# Mutating a minibinder against a DUF4291 protein

The target is a DUF4291 domain-containing protein, or possibly one domain of it. Its binding site spans helices, strands and loops, mixing many arginines and lysines with aromatic and small polar residues.

Target sequence: MEKKICASYTENSIRVYQAYNNKVAEECLKLGTFGESFKMERMTWIKPSFLWMMYRCGWGKKENQERVLAIDISRNGFEEMLSNVVLSTYSEKVYKSHENWKFQLKTSNVRCQWDPERDIYGNKLDRRSIQIGLQGEMVYKYVNNLILNIEDMTNKVSKWSKDIRDKKLDFKELPVENEYYVDNLIKEKLGMSI

Starting minibinder, 90 residues: MSEEEKKKMEKKIKLIRKYFYLIMKEFPEKERKDLEKNFEKFMKVLEEKMSLEAAEAVLKSMPEDEREILNHLLYLDEDEYDNELDSYLQ

None of these binders has been made or assayed, so all structures and outcomes are computed predictions. Each round mutates the best design so far and is compared with it.

## Round 1: E64K/E80M

Binder Glu64, in helix 4, forms a salt bridge with target Arg128, and Glu80, in helix 5, with target Arg111. The double mutant ranks far worse and has no reliable pose. Removing both acids and putting lysine near arginine probably spoils the charge match, though neither mutation is isolated.

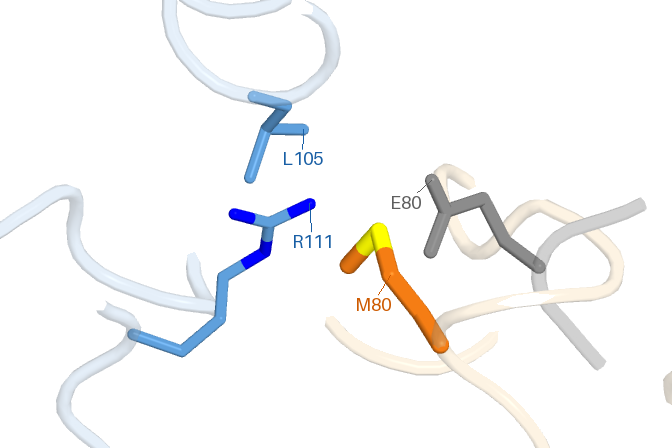
E80M beside target Leu105 and Arg111, with the old side chain gray, the new one orange and target residues blue. Throughout, dashed lines are the polar contacts of just the one model drawn; only those that persist from model to model count as bonds in the text.

## Round 2: E26Y/P28F

Binder Glu26, in helix 1, pairs with target Lys62, while Pro28 in the following loop rests against target Tyr55. With aromatics at both positions, the design ranks far worse and cannot be placed confidently. Lost charge, added bulk or an altered loop could be responsible.

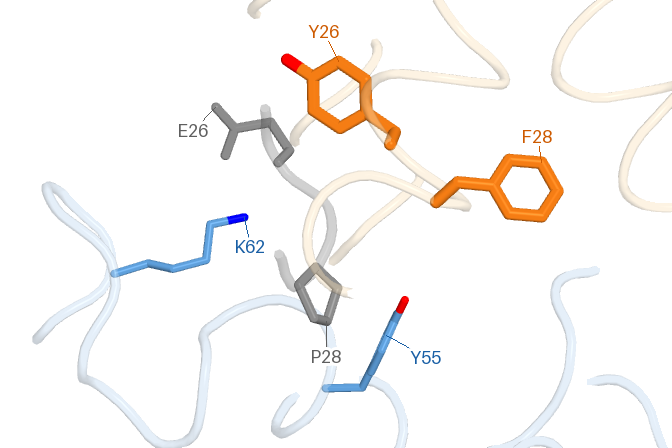
E26Y/P28F laid onto the earlier pose, near target Tyr55 and Lys62.

## Round 3: E68W/Y88D

Binder Glu68, in helix 4, bridges to target Arg128, and Tyr88, in helix 5, lies against target Arg56. This pair of mutations ranks far worse. With no trustworthy pose, the lost salt bridge and the lost ring both remain suspects.

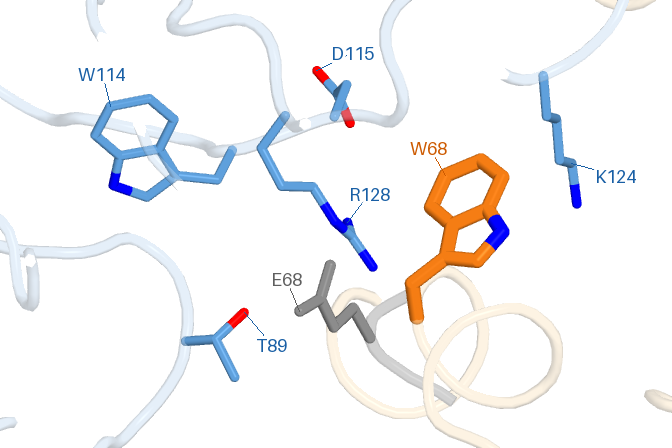
E68W laid onto the earlier pose, near target Thr89, Trp114 and Arg128.

## Round 4: D86P

Binder Asp86, in helix 5, forms a salt bridge with target Arg42. Proline here ranks far worse, leaving the pose uncertain. It lacks both a charge and a backbone amide hydrogen, so it may disturb the helix as well as the bridge.

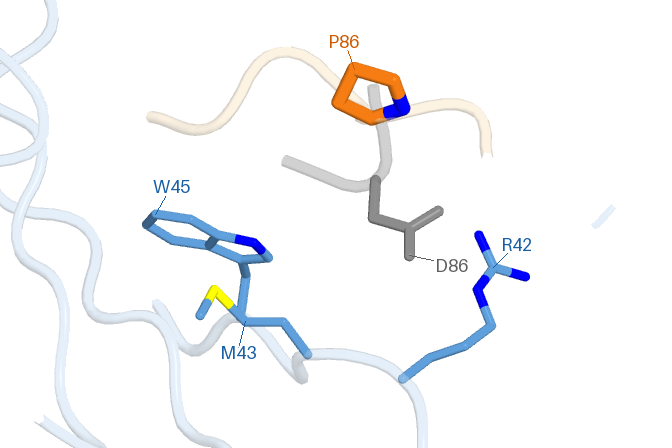
D86P laid onto the earlier pose, near target Arg42, Met43 and Trp45.

## Round 5: E26H/D77S

Binder Glu26 pairs with target Lys62, and loop residue Asp77 grazes target Lys102 and Lys106. The variant ranks worse. His26 lies against Lys62 and hydrogen-bonds to it, while Ser77 makes no lasting contact. Removing acids near lysines may be the cost, but their shares are unknown.

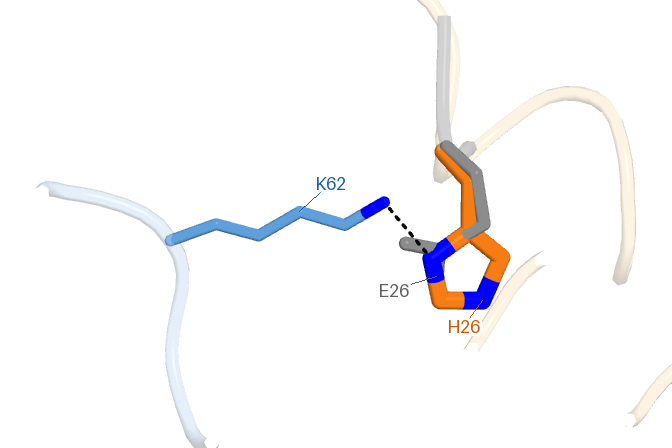
E26H beside target Lys62.

## Round 6: H72Q

Binder His72, in helix 4, sits against target Ser88, Thr89 and Gln113, hydrogen-bonding to Thr89 and the Ser88 backbone. Glutamine ranks better and is carried forward. It still touches Ser88 and bonds to Thr89, while binder Asn83 gains contact with target Met43. A flexible amide may fit this polar patch more easily than a ring.

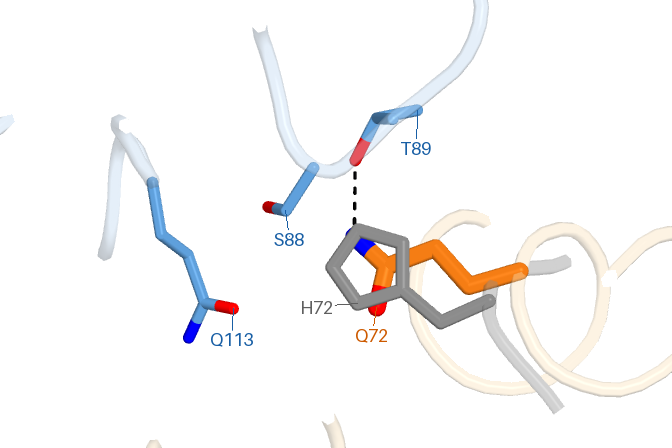
H72Q among target Ser88, Thr89 and Gln113.

## Round 7: E26Q/E68D

Binder Glu26 bridges to target Lys62, its backbone now bonding to target Arg56, and binder Glu68 pairs with target Arg128. Together the mutations rank better, and both are kept. Gln26 hydrogen-bonds to Lys62, the shorter Asp68 preserves its bridge, and binder Leu76 settles against target Trp101. Position 26 apparently needs no charge, although this round cannot apportion the gain.

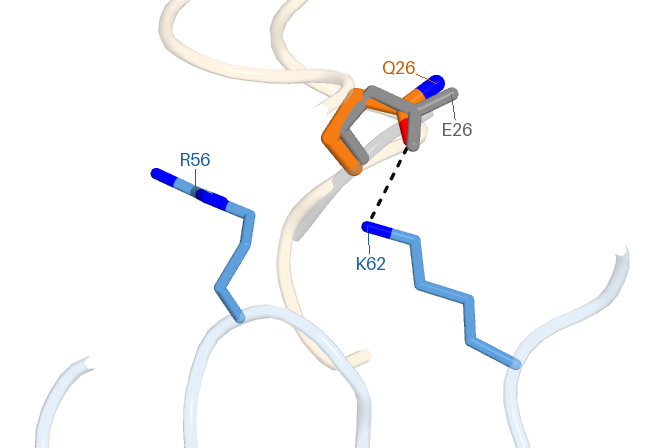
E26Q beside target Arg56 and Lys62.

## Round 8: Y88I

Binder Tyr88 leans on target Arg56, bonds to it through the backbone, and hydrogen-bonds to target Gln113. Isoleucine ranks far worse. It hardly reaches Arg56, and binder Glu31 loses its packing against target Tyr55. A short, beta-branched, nonpolar side chain probably suits neither the helix nor these polar neighbors.

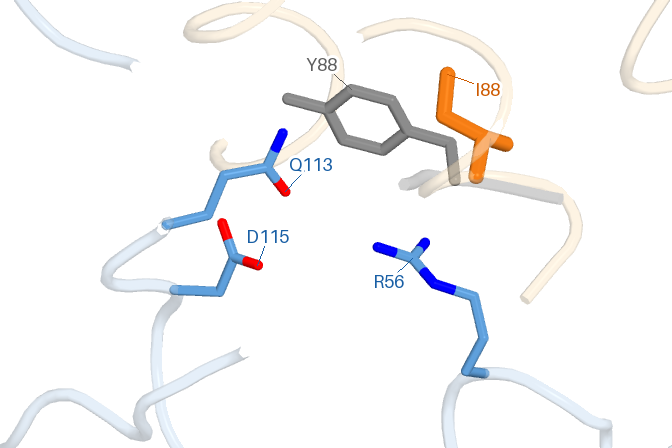
Y88I near target Arg56, Gln113 and Asp115.

## Round 9: D86T/S87Y

Binder Asp86 pairs with target Arg42, while its neighbor Ser87 touches target Trp45 and bonds to target Gln113 and Gln131. The result ranks worse. Thr86 gains a hydrogen bond to Trp45 and Tyr87 to target Asp115, but the salt bridge disappears, as does binder Asn83's backbone bond to Trp45. The new contacts seemingly fail to repay those losses.

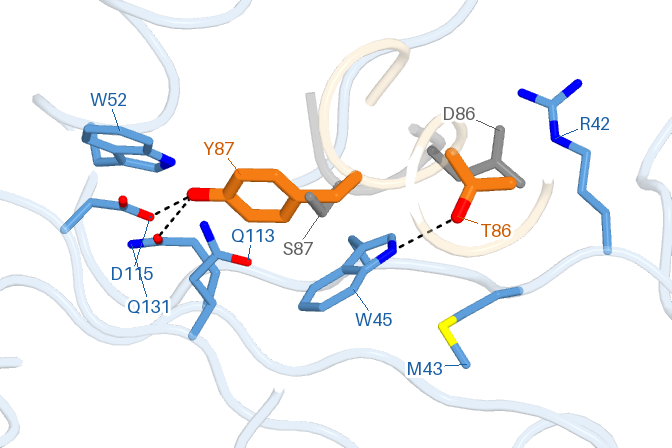
D86T/S87Y near target Arg42, Trp45, Gln113, Asp115 and Gln131.

## Round 10: E84L

Binder Glu84, in helix 5, only brushes target Ser88 and Gln113. Leucine ranks better and joins the best design so far. It scarcely meets Gln113, and binder Tyr88 stops packing against target Arg56, so contacts do not explain the gain. Leucine may instead steady the binder's own fold.

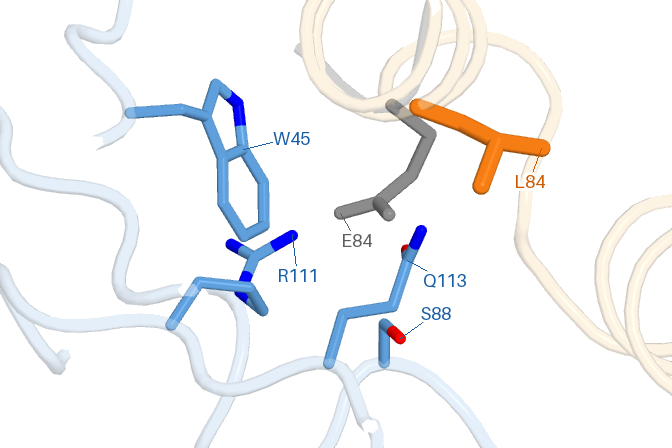
E84L near target Trp45, Ser88, Arg111 and Gln113.

## Round 11: D68E

Binder Asp68 bridges to target Arg128. Restoring glutamate leaves the ranking about the same, so aspartate stays. Glu68 keeps the bridge and adds a hydrogen bond to target Thr89. Charge seems to matter more than length, which hints that Gln26 drives the gain in round 7.

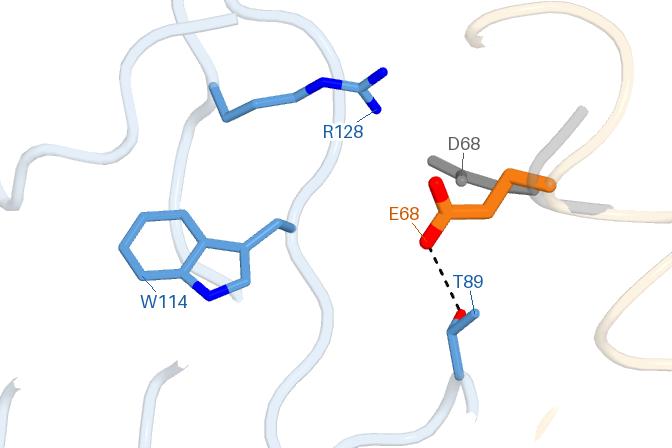
D68E beside target Thr89, Trp114 and Arg128.

## Round 12: S87L/Y88Q

Binder Ser87 contacts target Trp45, Gln113 and Gln131, and the backbone of binder Tyr88 bonds to target Arg56. Replacing both ranks worse. Gln88 adds hydrogen bonds to the target, but Leu87 lacks serine's bonds to the glutamines, and binder Asn83 again loses its bond to Trp45. Bulk at 87 may shift the helix, though it is never tested alone.

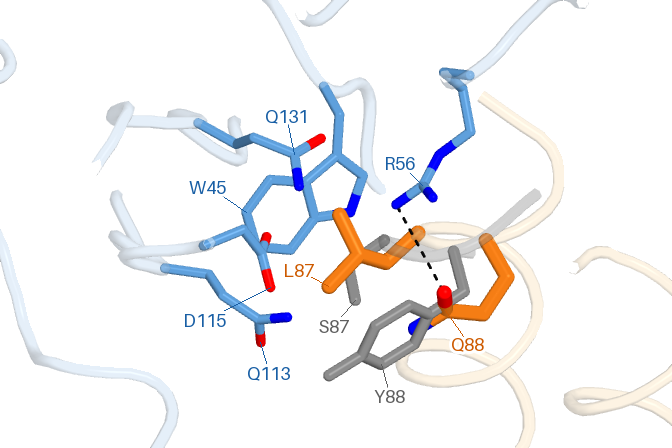
S87L/Y88Q near target Trp45, Arg56, Gln113 and Gln131.

## Round 13: D77E

Binder Asp77 now forms salt bridges with target Lys102 and Lys106. Glutamate ranks about level and is not adopted. It bridges only to Lys102, suggesting that either acid serves this loop.

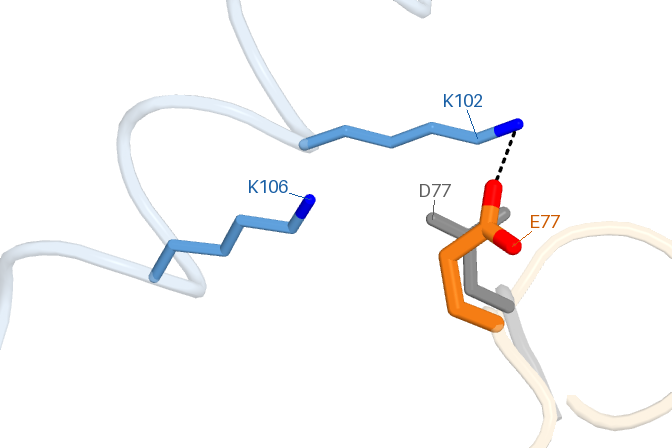
D77E beside target Lys102 and Lys106.

## Round 14: L89M

Binder Leu89, in helix 5, bonds through its backbone to target Lys62 and Gln65. The ranking is essentially unchanged with methionine, and leucine remains. The same bonds persist, presumably because they depend little on the side chain.

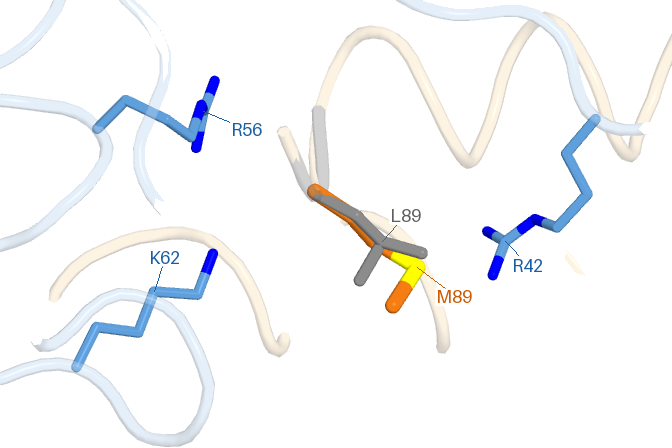
L89M near target Arg42, Arg56 and Lys62.

## Round 15: L84R

Binder Leu84 makes only glancing contact with target Gln113. Arginine ranks worse. It too merely skims the target, while binder Tyr75 loses its packing against target Trp101 and binder Glu64 regains its bridge to target Arg128. Positive charge may be unwelcome near this basic site, but direct contacts offer little explanation.

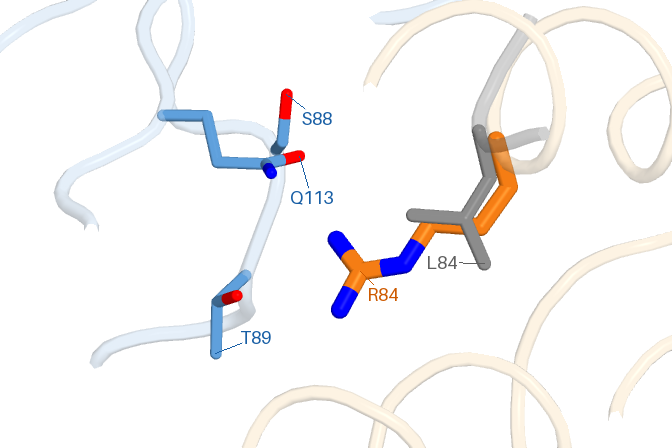
L84R near target Ser88, Thr89 and Gln113.

## Round 16: D65Q/N71T

In helix 4, binder Asp65 touches target Met1 and bridges to target Lys124, while binder Asn71 grazes target Thr89. The variant ranks about the same and is set aside. The new glutamine hydrogen-bonds to target Arg118 and Lys124, perhaps compensating for the bridge, and Thr71 stays peripheral.

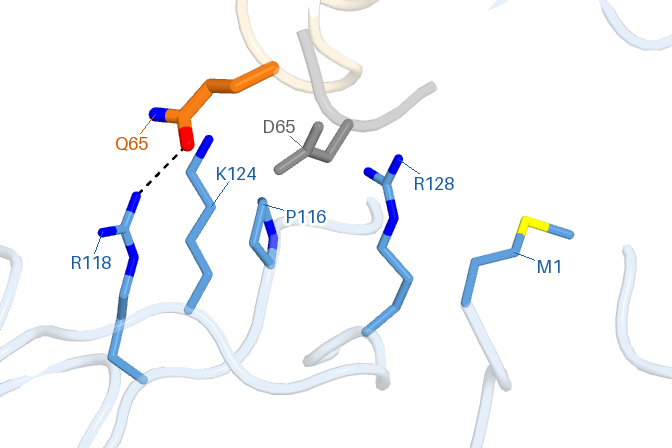
D65Q near target Met1, Arg118 and Lys124.

## Round 17: L76G

Binder loop residue Leu76 rests against target Trp101. With glycine, the design ranks worse. Contact with the indole nearly vanishes, and binder Asp77 loses its bridge to target Lys102. Leucine probably both covers the ring and holds the loop in place.

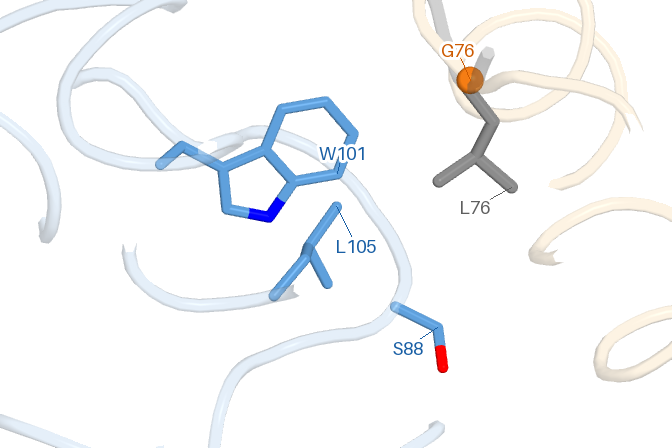
L76G near target Ser88, Trp101 and Leu105.

## What this target wants

The best design overall comes from round 10 and carries E26Q/E68D/H72Q/E84L. It ranks far better than the start, and its interface is predicted with confidence.

Final sequence: MSEEEKKKMEKKIKLIRKYFYLIMKQFPEKERKDLEKNFEKFMKVLEEKMSLEAAEAVLKSMPEDERDILNQLLYLDEDEYDNLLDSYLQ

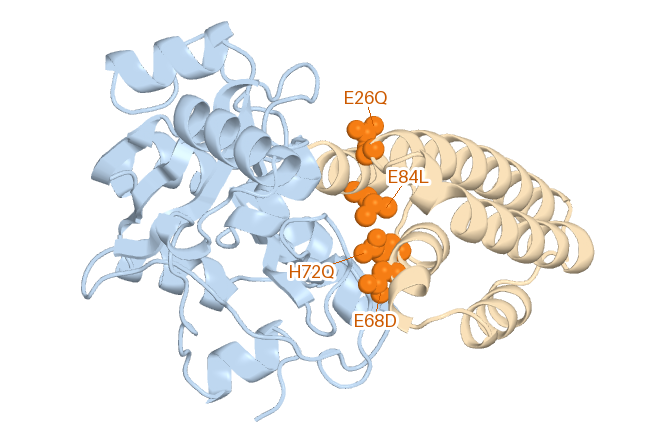
The final complex, with the target pale blue, the binder pale orange and side chains that differ from the start as orange spheres.

The predictions favor acids facing the target's basic residues: binder Glu31, Asp68, Asp77, Glu80 and Asp86 meet target Arg118, Arg128, Lys102, Arg111 and Arg42, respectively. Either acid serves at binder positions 68 and 77, while neutral glutamine suits 26 and 72.

The target's aromatics supply the modelled packing. Binder Phe27 and Pro28 cover target Tyr55, binder Tyr75 and Leu76 cover target Trp101, and binder Ser87 and Gln90 lie against target Trp45. In binder helix 5, the predictions favor leucine at 84, tyrosine at 88 and probably a small polar residue at 87, whereas 89 accepts leucine or methionine.

They disfavor glycine at 76, arginine at 84, proline at 86 and isoleucine at 88. Less certainly, since the evidence comes from paired mutations, they also disfavor bulky replacements at 26, 28, 68 and 87, and losing the acids at 64 and 80.